User: The residue that catches my eye on this target is a phenylalanine, held out in a loop just after two glycines, with helices on either side. The target is N-acetylmuramic acid 6-phosphate etherase from Escherichia coli, possibly one domain of it, and the binder is a nanobody.
Target sequence: MWSPTNEKLHVRQVNIVKNATGCNAEQAEAALIACERNCKTAIVMVLKNLDAAEAKKRLDQHGGFIRQVLDKE
Starting nanobody: QVKLEESGGGSVQTGGSLRLTCAASGRTSGIEAMGWFRQAPGKEREFVSGINTISGRTGYADSVKGRFTISRDNAKNTVDLQMNSLKPEDTAIYYCAAERIEEIGYGDEIITYWGQGTQVTVSS
How does the nanobody meet that loop?

Expert: Numbering runs straight along each chain. The phenylalanine is the target's F65, and the binder's A33, F37, A97 and E99 all lie against it. E99 also forms a salt bridge with the target's K40, while the binder's I101 rests on the target's I16. These structures, and every effect on binding discussed here, are computed estimates that no experiment has tested.

User: Take T112I first. T112 is in CDR3 and only grazes the target's R67. What does isoleucine do?

Expert: Predicted affinity stays about the same, so the starting design remains the incumbent. I112 now rests on F65, but that extra nonpolar contact seems to add little.

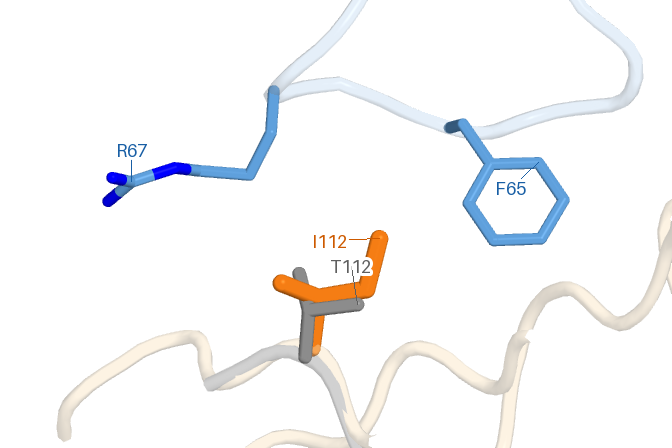
T112I, with the old side chain gray, the new one orange, and the target's F65 and R67 blue. Each close-up shows one of several predicted models, with close polar atoms joined by dashes; some don't hold up in repeat predictions, and the text doesn't count them.

User: Next, a pair in CDR3: Y106R with E109P. Neither Y106 nor E109 has a steady contact with the target.

Expert: This variant ranks better and becomes the incumbent. P109 now sits against the target's I16, N19 and A20, while R106 just brushes N19. Nearby, D108 trades its salt bridge with the target's R12 for one with R67. Proline's nonpolar surface plausibly suits I16 and A20 better than a glutamate would, though the two substitutions came together and can't be credited separately.

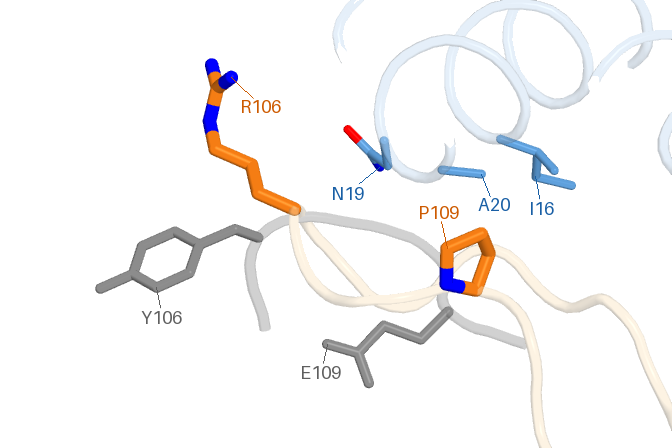
Y106R and E109P, beside the target's I16, N19 and A20.

User: What about E32W plus R57D? E32, in CDR1, lightly touches the target's K40. R57, in CDR2, has a salt bridge with the target's D60 but also sits near K56, a like charge.

Expert: The pair is expected to hurt, and the incumbent stays. W32 does gain contacts with the target's I16 and C39 as well as K40, plus a backbone hydrogen bond to K40. But D57 has no steady contact, and E99 loses its salt bridge with K40. Lost charge pairing may outweigh the tryptophan's added surface; the pair doesn't show which substitution does the harm.

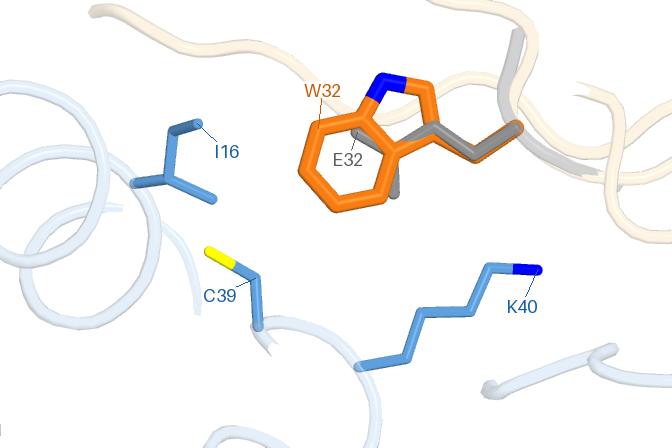
E32W near the target's I16, C39 and K40, with the old binder laid onto the new pose.

User: Now A33Y with G105N. A33 lies on the target's G64 and F65, and G105 makes a backbone hydrogen bond to the target's N19.

Expert: Predicted affinity falls a long way, so this variant is set aside. Y33 reaches more of the target, touching K40 and G63 as well as G64 and F65, yet N105 loses the bond to N19. One inference is that a bulky ring crowds the loop where alanine fitted, but the lost hydrogen bond could matter just as much.

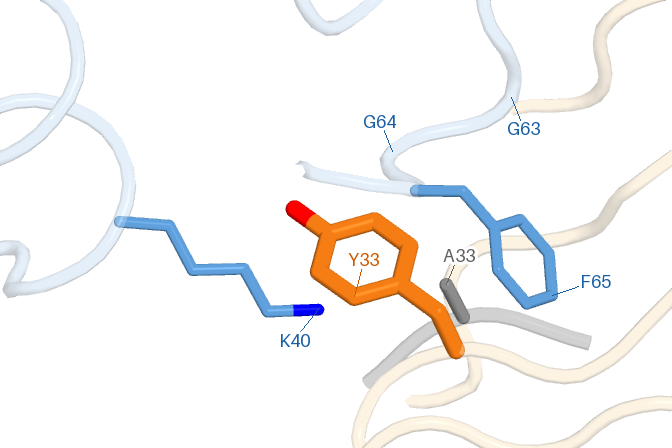
A33Y, with the target's K40, G63, G64 and F65.

User: A97F and A98T sit at the start of CDR3. A97 rests on F65, and A98 only skims it. Does a second aromatic ring help?

Expert: It ranks far worse, and the incumbent is kept. The model no longer places the binder reliably, so there are no new contacts worth reading. Both new side chains are larger, and lack of room beside F65 is a reasonable suspicion, with no way to divide the blame.

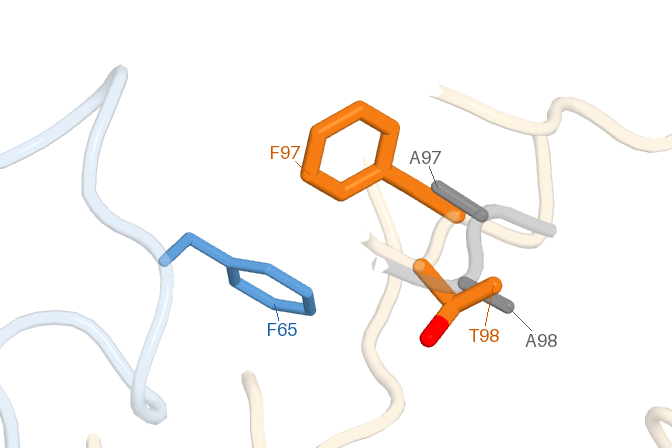
A97F and A98T, close to the target's F65.

User: Could P109R do more with that position? P109 currently touches I16, N19 and A20.

Expert: This one ranks worse, and P109 stays. R109 finds no steady partner on the target. E103 gains a salt bridge with R12, but I101 and E103 both lose their contact with I16. Since this is a single substitution, it speaks directly to the position: a charged side chain appears to be a poor replacement for proline beside I16 and A20.

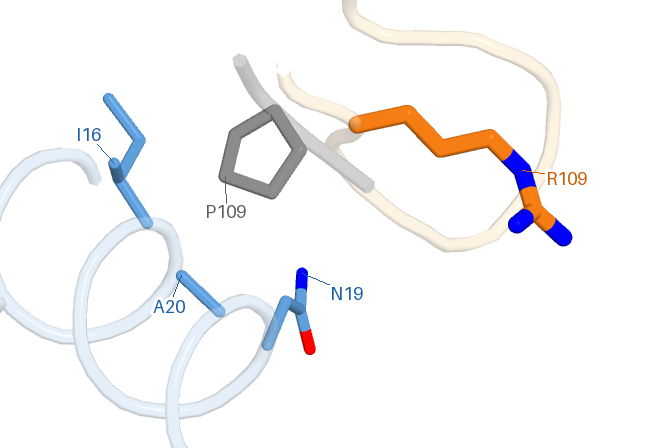
P109R, facing the target's I16, N19 and A20.

User: Then E32D, which keeps the negative charge but shortens the side chain. E32 still only brushes K40.

Expert: Predicted affinity rises, and D32 joins the incumbent. It now lies against K40 and forms a salt bridge with it, while E103 gains one with R12. Opposite charges meeting at K40 offer a simple explanation.

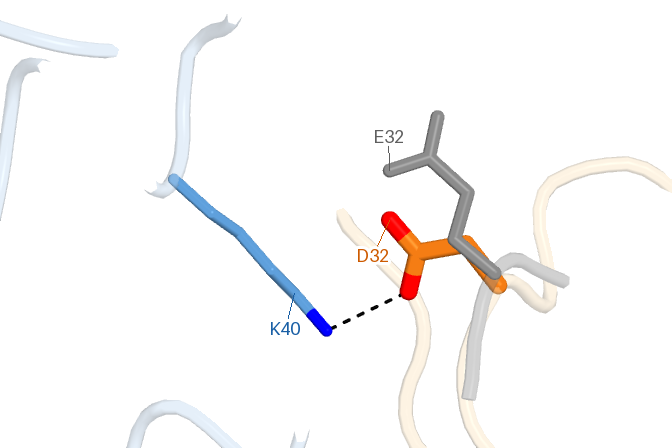
E32D, next to the target's K40.

User: G35Q is also in CDR1. G35 has no side chain and barely reaches F65. Is there room for a glutamine?

Expert: The predictions suggest not: the variant ranks far worse, and the incumbent holds. The binder's placement becomes unreliable, so no new contact can be trusted. A long polar side chain probably doesn't fit this close to F65.

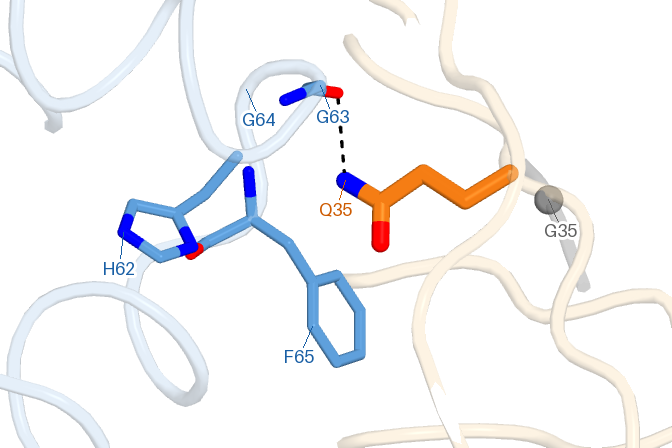
G35Q, around the target's H62, G63, G64 and F65.

User: Perhaps something smaller, then: G35V with G50S. G50, in CDR2, lightly touches G63 and F65.

Expert: That is also expected to hurt badly, and neither substitution is kept. V35 sits on G63 and F65, and S50 on G63, but A33 loses both G64 and F65, and D32 no longer lies against K40. The added bulk may displace neighbors that were already well placed, though the pair leaves each one's share unknown.

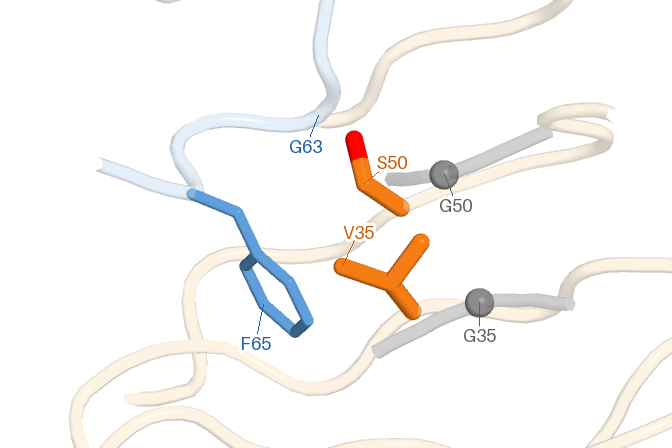
G35V and G50S, with the target's G63 and F65.

User: What of A33I with I101W? A33 covers G64 and F65; I101, in CDR3, covers I16 and K40.

Expert: This variant ranks far worse, so both old residues remain. I33 keeps the same two contacts, and W101 adds the target's I43. Yet the backbone hydrogen bond between N52 and G63 disappears, and D32 loses its contact with K40. Larger side chains seem to gain surface at the cost of the surrounding fit, but which one is responsible stays open.

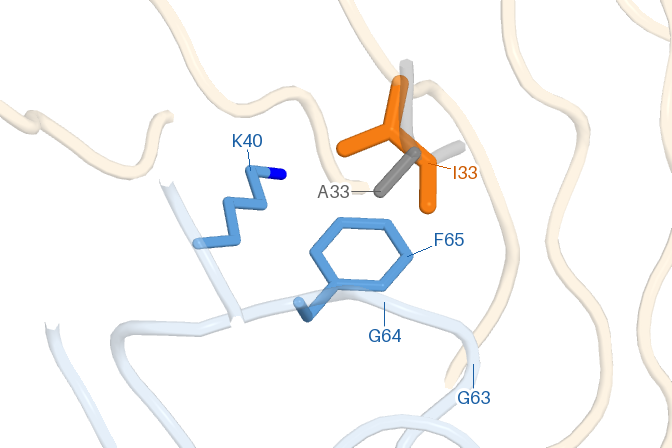
A33I, beside the target's K40, G63, G64 and F65.

User: G107L puts a greasy side chain in CDR3, where G107 merely grazes N19.

Expert: It ranks better, and L107 enters the incumbent. The leucine itself still only grazes N19. The visible change is at E103, which gives up its salt bridge with R12 and instead contacts and hydrogen-bonds to the target's N15. Those contacts don't clearly explain the gain.

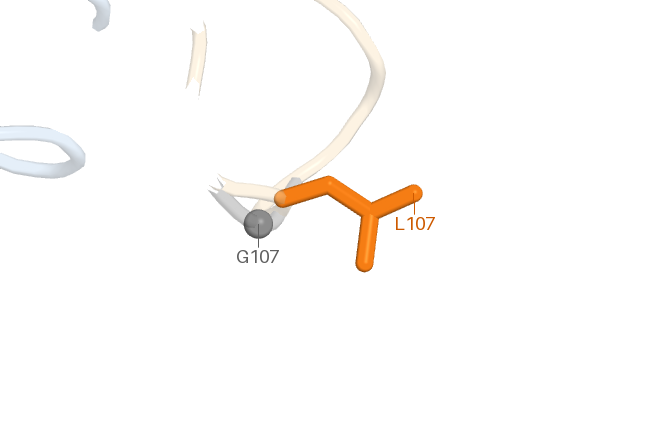
G107L, with no target residue close enough to be drawn.

User: Try R100G with T112I. R100 has no steady contact, and T112 still grazes R67.

Expert: No real change is predicted, so the incumbent stands. Neither G100 nor I112 has a steady contact, and I110 loses its backbone hydrogen bond to R67. Removing the charge at R100 costs little in this pairing, perhaps because it had no partner on the target.

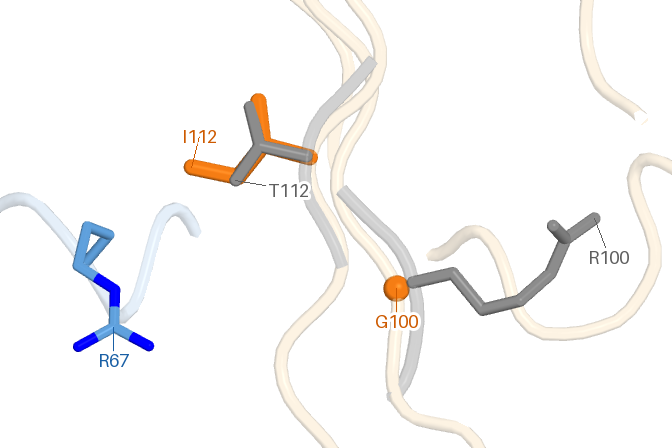
R100G and T112I, near the target's R67.

User: And G50D with I51A? G50 brushes G63 and F65, and I51 brushes G63.

Expert: Predicted affinity drops sharply, and the pair is dropped. D50 now sits on G63, while A51 has no steady contact. A33 loses G64, and the N52 to G63 backbone hydrogen bond is gone. A charged side chain in place of glycine may disturb this tight spot, although I51A could contribute too.

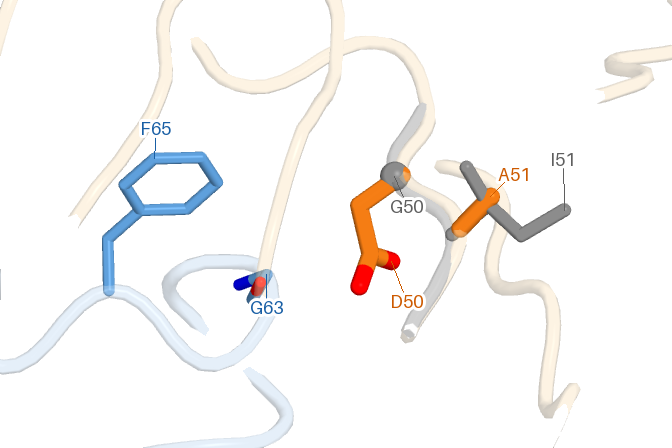
G50D and I51A by the target's G63 and F65, with the old binder laid onto the new pose.

User: I101M with T112I swaps one nonpolar side chain for a more flexible one. I101 touches I16 and K40, and T112 grazes R67.

Expert: The variant ranks about level, so nothing is carried forward. M101 keeps I16 and K40 and adds a backbone hydrogen bond to R12; I112 rests on R67, but I110 loses its backbone bond there. Methionine is also nonpolar, which may be why the contacts at 101 survive.

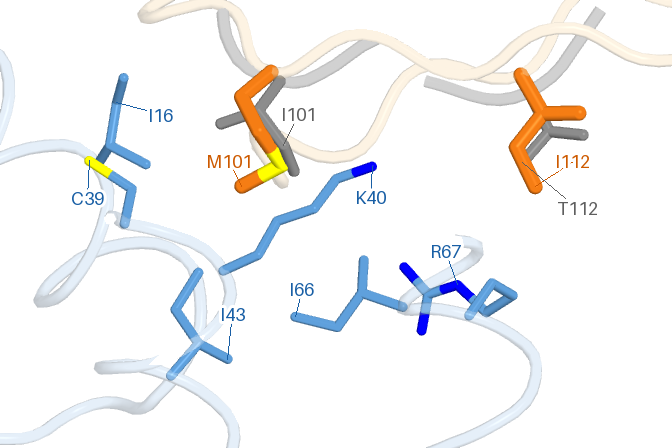
I101M and T112I, with the target's I16, C39, K40, I43, I66 and R67.

User: T112I has come up several times. What happens when it is made alone on the present incumbent?

Expert: Here it ranks far worse, and T112 stays. I112 touches F65, just as it did on the starting design, where little changed. This time G105 loses its backbone hydrogen bond to N19, a possible factor. Still, the contacts don't explain why the same substitution is tolerated alongside R100G or I101M.

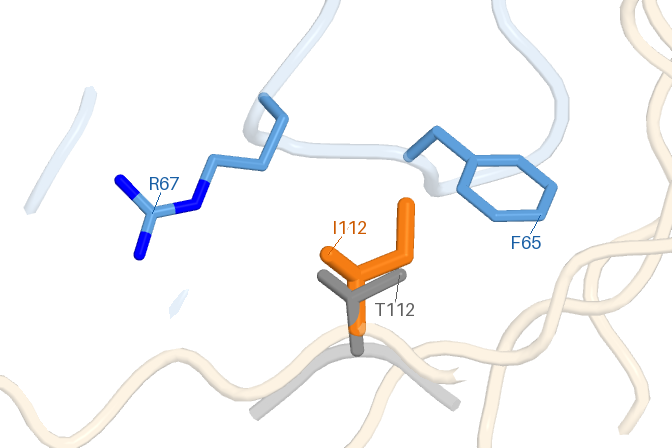
T112I alone, near the target's F65 and R67.

User: How much does the side chain at I101 matter? I101G removes it, along with its hold on I16 and K40.

Expert: A great deal, by this estimate: the variant ranks far worse, and I101 is retained. G101 only brushes K40, and E103 loses its contacts with R12 and N15, including the hydrogen bond to N15. Losing a nonpolar side chain beside I16 is the likely reason.

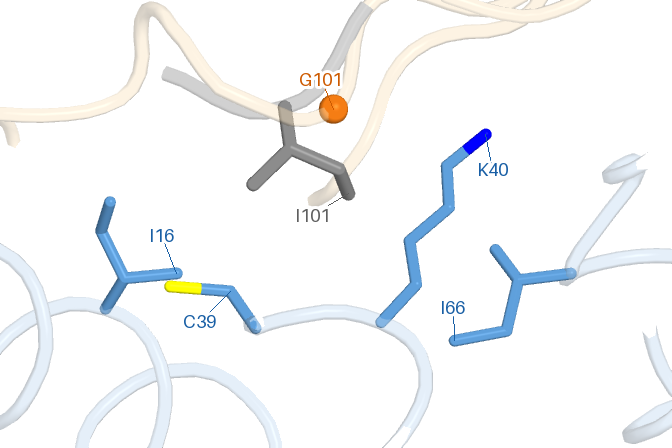
I101G, beside the target's I16, C39, K40 and I66.

User: Finally, R57P with I101L. R57 has its salt bridge with D60 and the like-charged K56 nearby; I101 rests on I16 and K40.

Expert: The pair is expected to help, and it becomes the incumbent. L101 touches I16, C39, K40 and I43. P57 still lies against D60 but without the salt bridge, and E103 loses I16. Leucine's broader nonpolar contact is a plausible cause, but the proline may share the credit.

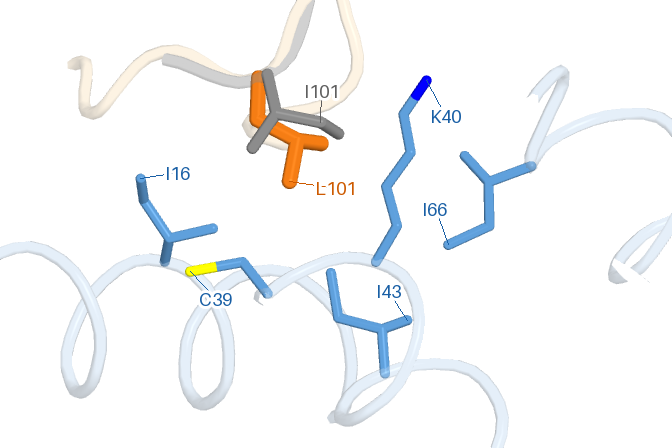
I101L, among the target's I16, C39, K40, I43 and I66.

User: So where does the design end up?

Expert: That last variant is the best overall, ranking far better than the start. It carries E32D, R57P, I101L, Y106R, G107L and E109P.
Final nanobody: QVKLEESGGGSVQTGGSLRLTCAASGRTSGIDAMGWFRQAPGKEREFVSGINTISGPTGYADSVKGRFTISRDNAKNTVDLQMNSLKPEDTAIYYCAAERLEEIGRLDPIITYWGQGTQVTVSS

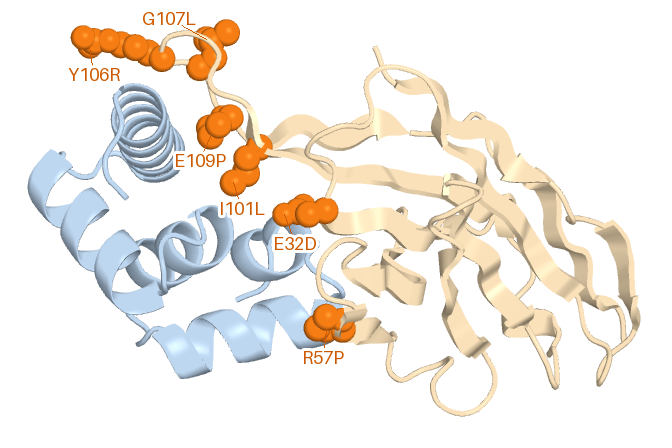
The whole final complex, target pale blue and binder pale orange, with the changed side chains as orange spheres.

User: What does this target want from a binder?

Expert: Around F65 and its glycines, the predictions favor keeping the binder's surface small. G35 is the clearest case, since glutamine alone fares far worse there. Every enlargement tried at A33, A97 or G50 also fares far worse, though always alongside another substitution. F37 and F47 border the same loop, but were never varied.

K40 calls for negative charge: D32 ranks better than glutamate, and E99 pairs with K40 too. Near I16, position 101 needs a nonpolar side chain. Glycine fails there, methionine holds level in a pair, and leucine sits in the best design; tryptophan appears only in a pair that fares badly, so extra size isn't clearly useful. At 109, proline beside I16 and A20 is favored over arginine.

Backbone hydrogen bonds from N52 to G63 and from G105 to N19 look worth preserving, as several poor variants lose one of them. L107 helps for reasons the contacts don't show, and P57 suggests that the salt bridge to D60 is dispensable, at least alongside L101. T112 is safest left alone, because isoleucine's effect there depends on the rest of the design. Above all, avoid judging a substitution by added contact alone: several variants here touch more of the target and still rank far worse.